# Designing a minibinder for a DUF1284 protein

The target is a DUF1284 domain-containing protein from Bacteroidota.

Target sequence: MKIRIHHFFDIIRDFGIGKKISPHPYLHVYHKVAQYILENPDAGFEIVVESDAICDGCIHLVNSMCDDLITHRTDFISKEDFNNYIDKRIIKVCNIETGIVYTPRLLCEFANKYIENIELIYQGNDLEHTLLRKENVLKGLHYYSEKHGLGIKCRT

Starting binder: SIEEQIEALRAELAVLEAQKQPILEKLYPIDDRIGWGDYHPSAGSDEPKSPEETEEAARKYLEYKAQLRVVILKMAAIRARIAELQAQL

All structures and outcomes here are computed rather than measured, so each verdict on binding is a prediction based on a modelled interface.

## The first helix, the loop and the target's Pro25 patch

Binder Lys20, in the first helix, hydrogen-bonds to the backbone of target Thr71, while binder Ile34 grazes target Ser22. What follows from changing lysine 20 to aspartate and isoleucine 34 to valine?

Prediction: The design is about level with the starting binder, which remains the reference, the best design so far. Asp20 has no stable contact and Val34 still grazes Ser22, suggesting that the hydrogen bond is dispensable.

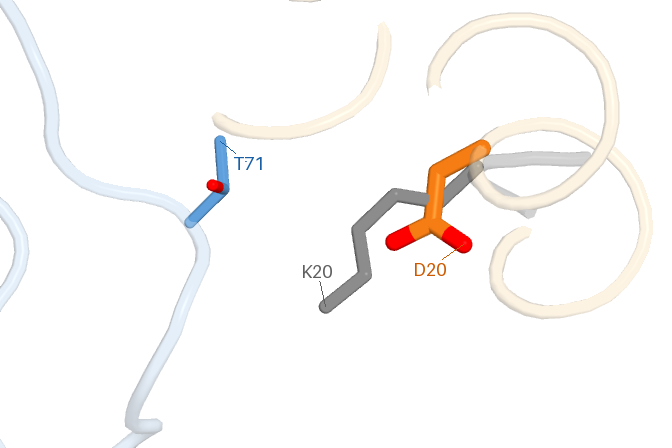
Lysine 20 to aspartate beside target Thr71, with the old side chain gray, the new one orange and target residues blue. Here and below, any dashes link polar atoms that lie close in one sampled model; the text goes by what most predictions agree on, which may be fewer bonds.

In the binder's loop, Pro41 rests against target His129 and Leu132. How does proline 41 to serine fare?

Prediction: Expected affinity hardly moves, and the reference stays. Serine keeps only Leu132, so proline's contact with His129 probably adds little.

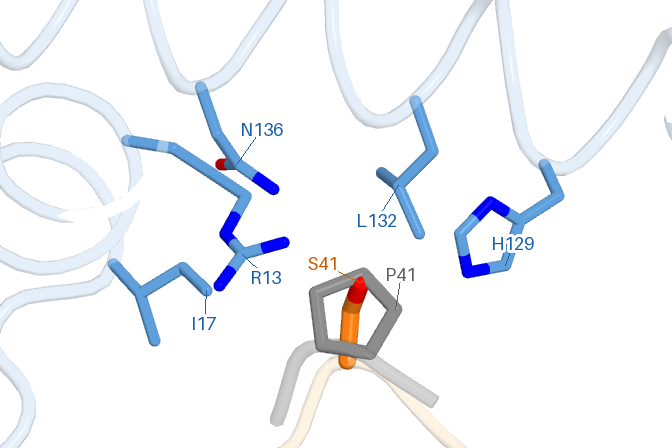
Proline 41 to serine, with target Arg13, Ile17, His129, Leu132 and Asn136.

Binder Pro29, in the first helix, has no lasting target contact, and Tyr61, in the second, lies against target Pro25. What comes of proline 29 to alanine together with tyrosine 61 to phenylalanine?

Prediction: The modelled interface improves, and this design becomes the reference. Phe61 meets target His24, Pro25 and Tyr26, while Ala29 still has no partner. Binder Lys65 gains a salt bridge to target Asp68, and binder Pro41 loses target Leu132. Removing the hydroxyl may let the ring settle better, and alanine may steady the helix, but neither change can be credited alone.

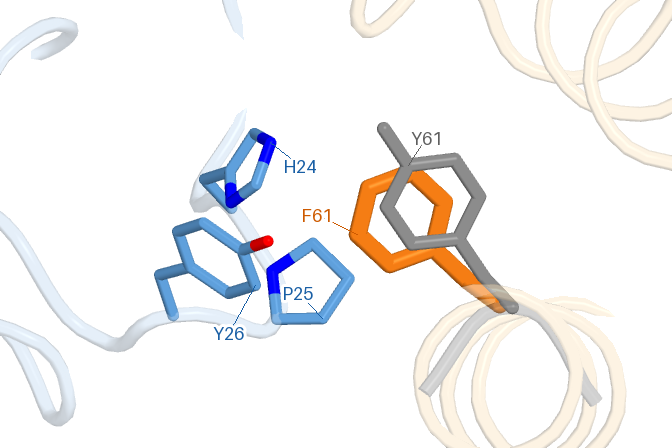
Tyrosine 61 to phenylalanine, with target His24, Pro25 and Tyr26.

Gly37, in the binder's loop, only brushes target Lys19. What does glycine 37 to tryptophan do?

Prediction: It roughly ties with the reference and is set aside. Trp37 lies against target Thr71, binder Trp36 gains a backbone hydrogen bond to target His24, and binder Tyr39 engages target His72 and Asp126. Losses may offset these gains: binder Lys20 and Asp38 let go of Thr71 and His24, respectively.

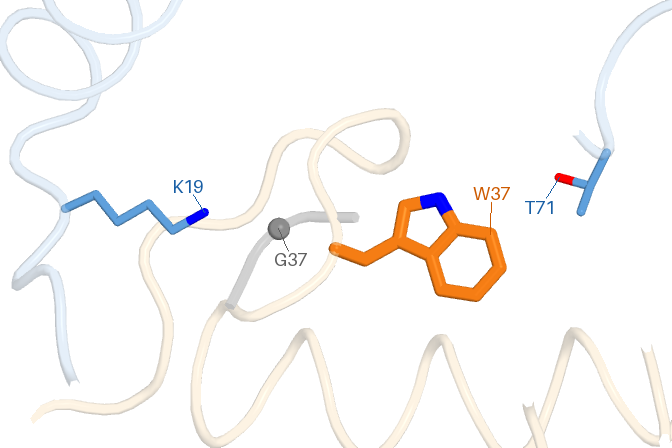
Glycine 37 to tryptophan, with target Lys19 and Thr71.

Leu62, on the binder's second helix, sits against target Pro25 and Tyr26. What is the effect of leucine 62 to lysine?

Prediction: The change is expected to reduce affinity, so leucine stays. Lysine keeps Pro25 but loses Tyr26, and binder Ala43 parts from target Lys19. A branched, nonpolar side chain probably covers these rings better than a flexible, charged one.

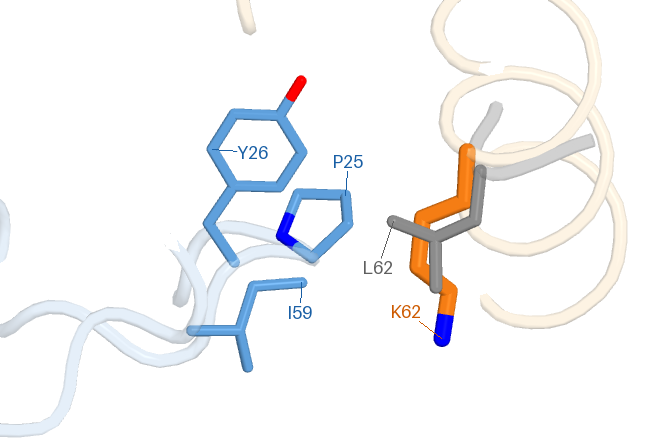
Leucine 62 to lysine, with target Pro25, Tyr26 and Ile59.

Back in the loop, binder Ala43 leans on target Lys19. How does alanine 43 to aspartate compare?

Prediction: The two are about equal by the score, and alanine is retained. Despite their opposite charges, Asp43 only skims Lys19. Among other loop adjustments, binder Asp38 trades target His24 for a salt bridge with target Lys79, apparently without net benefit.

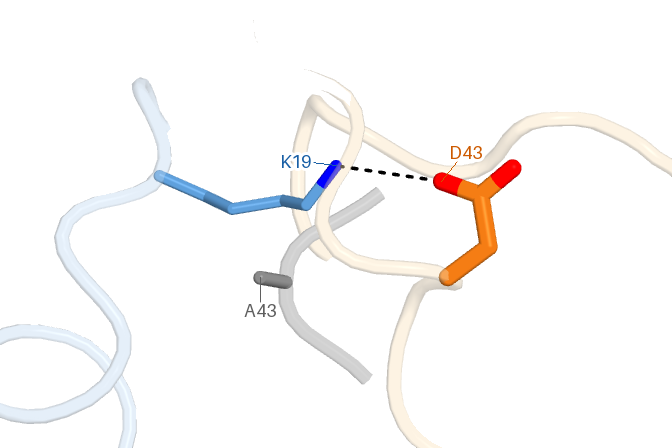
Alanine 43 to aspartate near target Lys19, with the old binder laid onto the new pose.

Binder Phe61 lies across target His24, Pro25 and Tyr26. What happens on changing phenylalanine 61 to glutamine?

Prediction: The design comes out far behind in the prediction and is dropped. No reliable bound arrangement emerges, so its contacts cannot be described. Since both tyrosine and phenylalanine support a modelled complex, this patch probably needs a broad aromatic face, which glutamine lacks.

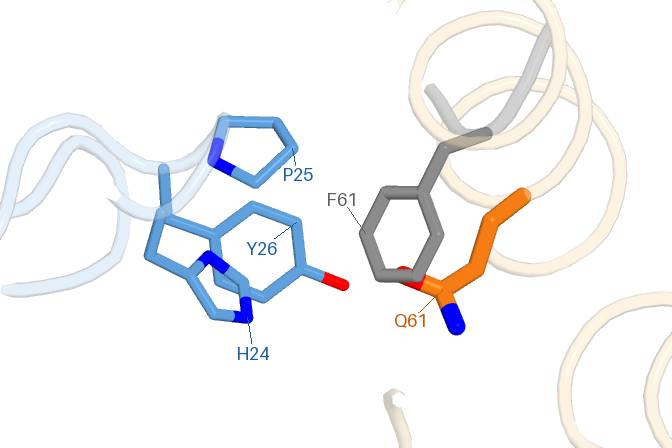
Phenylalanine 61 to glutamine, with target His24, Pro25 and Tyr26.

## Along the two helices

Farther along the second helix, binder Ala76 touches target Ile77. What does alanine 76 to methionine bring?

Prediction: The modelled interface is about as good as before, and the reference stands. Methionine touches the same isoleucine, and its extra length seems to find nothing more to cover.

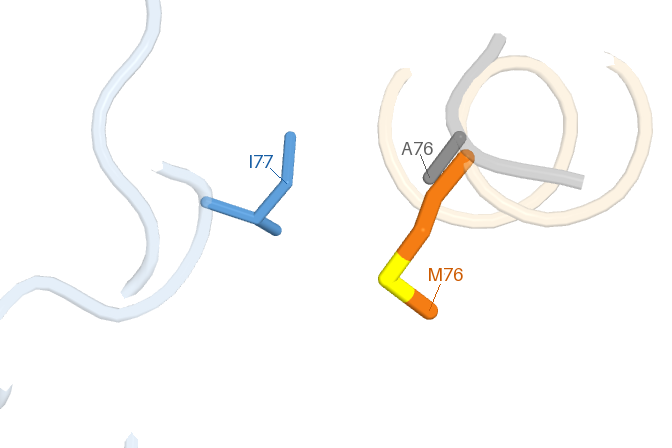
Alanine 76 to methionine, with target Ile77.

Binder Lys20 still hydrogen-bonds to the backbone of target Thr71. What about lysine 20 to threonine on its own?

Prediction: Affinity is expected to stay much the same, and lysine remains. The shorter threonine makes no persistent contact, and binder Lys65 slips off target Tyr26. As with aspartate, losing the bond to Thr71 appears to cost little, perhaps because water can replace it.

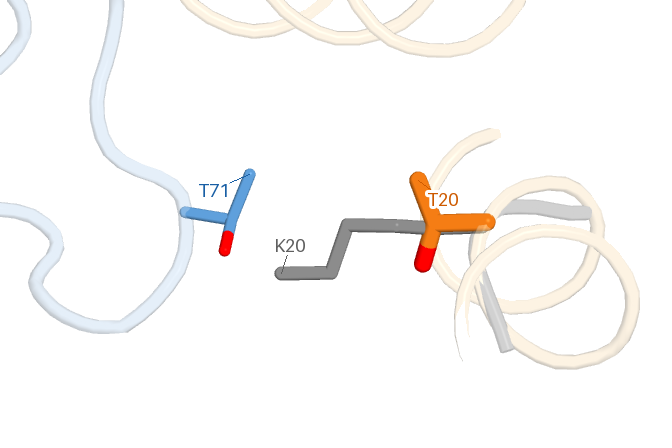
Lysine 20 to threonine, with target Thr71.

Ala58, in the binder's second helix, rests on target Pro25. Where does alanine 58 to glycine leave the design?

Prediction: It finishes about even and is not carried forward. Glycine makes only glancing contact with Pro25, which suggests that alanine's methyl group is a minor part of this patch.

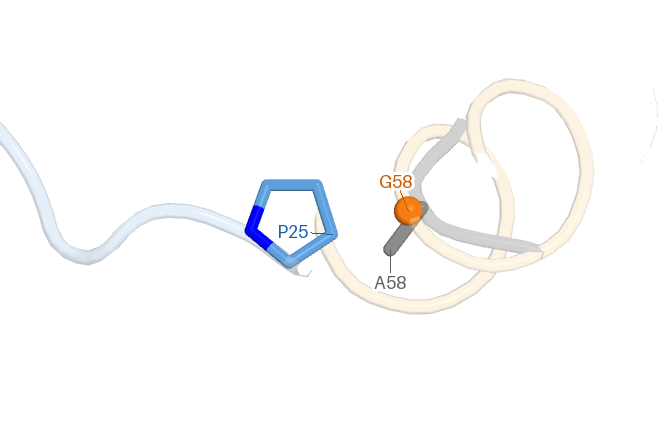
Alanine 58 to glycine, with target Pro25.

On the same helix, binder Arg69 hydrogen-bonds to the backbone of target Asp67 and lies along target Leu69. How does arginine 69 to isoleucine turn out?

Prediction: There is no clear difference by the score, so arginine stays. Isoleucine keeps Leu69 but cannot form the hydrogen bond. Elsewhere, binder Trp36 and Ser42 gain packing, while binder Lys20, Ala43 and Lys65 lose contacts. Nonpolar contact with Leu69 may be enough here, though the other shifts blur that reading.

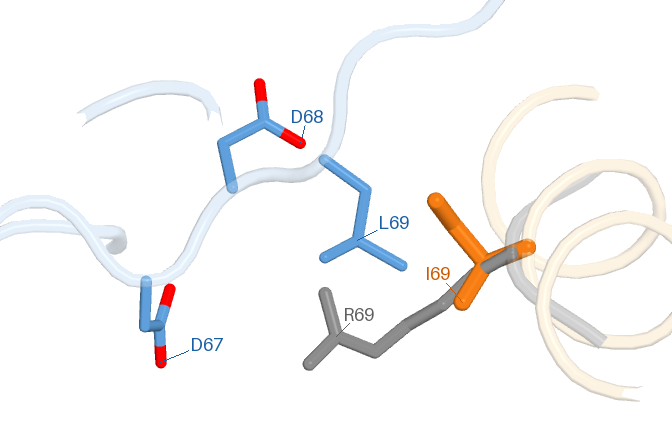
Arginine 69 to isoleucine, with target Asp67, Asp68 and Leu69.

Binder Lys60, also in the second helix, has no regular partner on the target. What results from lysine 60 to arginine?

Prediction: This design comes out ahead in the prediction and becomes the reference. Arg60 has no regular partner either. Binder Asp38 leaves target His24 for a salt bridge with target Lys79, also nearing the like-charged target Asp68. Binder Trp36 gains a backbone hydrogen bond to His24, and binder Ala43 loses target Lys19. Similar shifts brought no gain with aspartate at binder position 43, so the contacts do not explain this result.

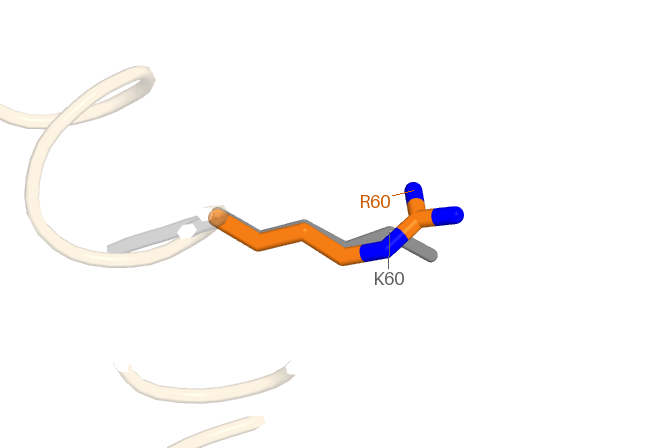
Lysine 60 to arginine, with no target residue close enough to be drawn.

## The loop and its surroundings

The backbone of binder Gly35, in the loop, hydrogen-bonds to target Lys19. What follows from glycine 35 to serine?

Prediction: Expected affinity is essentially unchanged, and glycine is kept. Ser35 instead bonds backbone to backbone with target Ser22. Binder Leu24 and Tyr28 reach target Thr71, and binder Ile34 meets target Ile17, while binder Lys20 and Trp36 lose hydrogen bonds. The loop seems to accommodate a small neutral side chain by exchanging contacts.

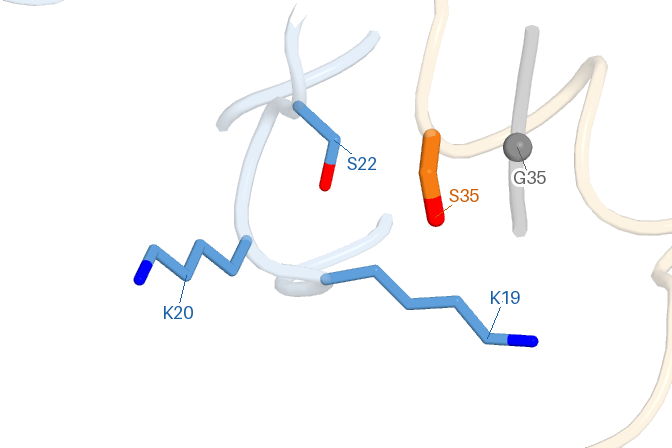
Glycine 35 to serine, with target Lys19, Lys20 and Ser22.

In the second helix, binder Lys65 lies against target Tyr26 and near the similarly positive target Lys79. How does lysine 65 to glutamine fare?

Prediction: The modelled interface holds about steady, leaving the reference in place. Glutamine removes the pairing of like charges but scarcely reaches Tyr26, and the two effects may cancel.

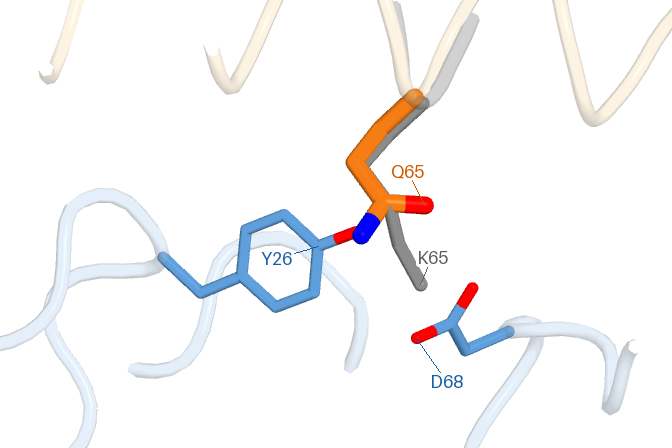
Lysine 65 to glutamine, with target Tyr26 and Asp68.

In the reference's loop, Pro41 touches only target Leu132. What is the effect of proline 41 to methionine?

Prediction: The change is expected to enhance affinity and joins the reference. Met41 nestles among target Arg13, Ile17, His129, Leu132 and Arg133, although binder Trp36 loses its backbone bond to target His24. The long, flexible, nonpolar side chain probably fills a hollow that proline and serine are too short to occupy. Even the arginines can line such a hollow with their hydrocarbon stems.

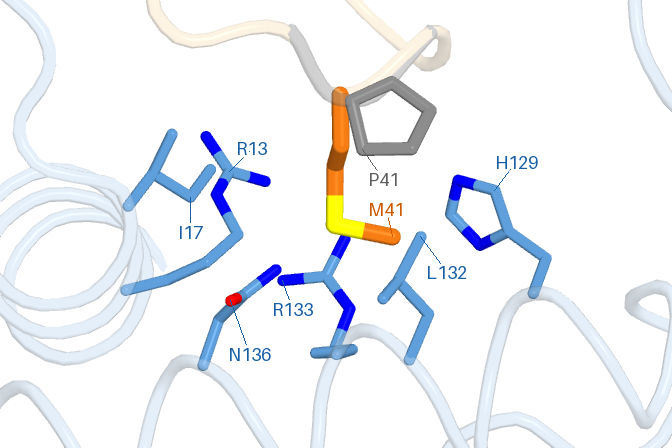
Proline 41 to methionine, with target Arg13, Ile17, His129, Leu132, Arg133 and Asn136.

Binder Gly35 retains its backbone hydrogen bond to target Lys19. What does glycine 35 to aspartate do?

Prediction: The modelled interface deteriorates sharply, and the change is discarded. The binder shifts on the target, and Asp35 finds no stable contact. Binder Trp36 loses its hydrogen bonds to target Ser22 and Pro23, and binder Met41 loses target Arg133. Since serine is tolerated, albeit in an earlier reference, aspartate's charge or extra bulk is a likelier cause than the loss of glycine itself.

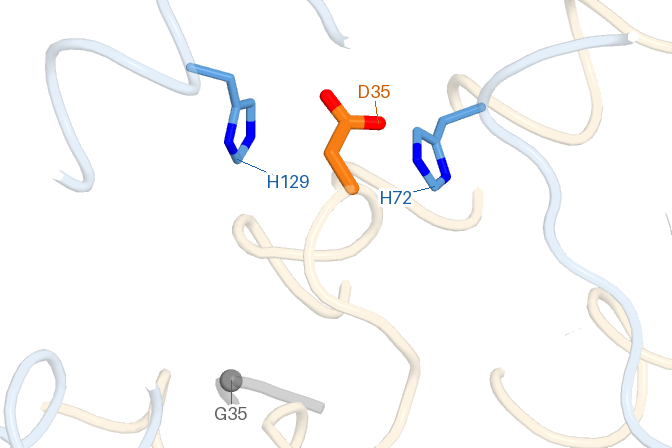
Glycine 35 to aspartate, with target His72 and His129 and the old binder laid onto the new pose.

## The whole interface

The best design overall is far superior to the start by the score, and its interface is predicted with confidence. It carries proline 29 to alanine, proline 41 to methionine, lysine 60 to arginine and tyrosine 61 to phenylalanine.

Final binder: SIEEQIEALRAELAVLEAQKQPILEKLYAIDDRIGWGDYHMSAGSDEPKSPEETEEAARRFLEYKAQLRVVILKMAAIRARIAELQAQL

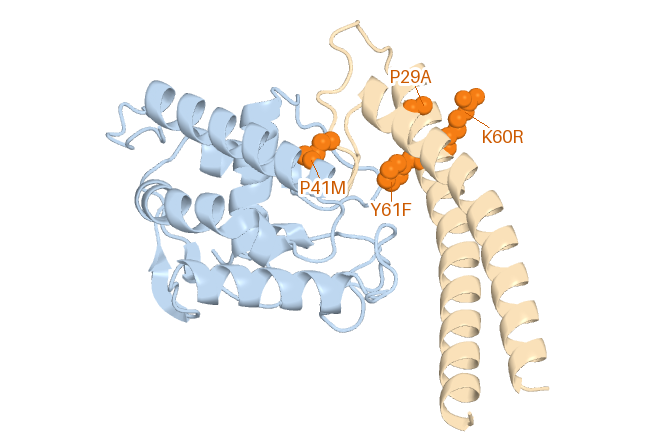
The final complex, with the target pale blue, the binder pale orange and side chains that differ from the start as orange spheres.

The predictions favor nonpolar cover for two target patches. The one around His24, Pro25 and Tyr26 prefers an aromatic ring at binder position 61 and leucine at 62. The one around Ile17, His129 and Leu132 prefers a long side chain such as methionine at binder position 41. Binder Trp36 and Tyr39 also engage these patches, and binder Ile72 and Leu73 cover target Leu69, but none of these positions is tested.

Away from direct contact, arginine is favored at binder position 60 for unclear reasons, and alanine at 29 is supported only alongside Phe61. The changes tried at binder positions 20, 34, 37, 43, 58, 65, 69 and 76 make little predicted difference. Above all, the predictions favor keeping binder position 35 small and neutral, and avoiding aspartate there, glutamine at 61 and, less severely, lysine at 62.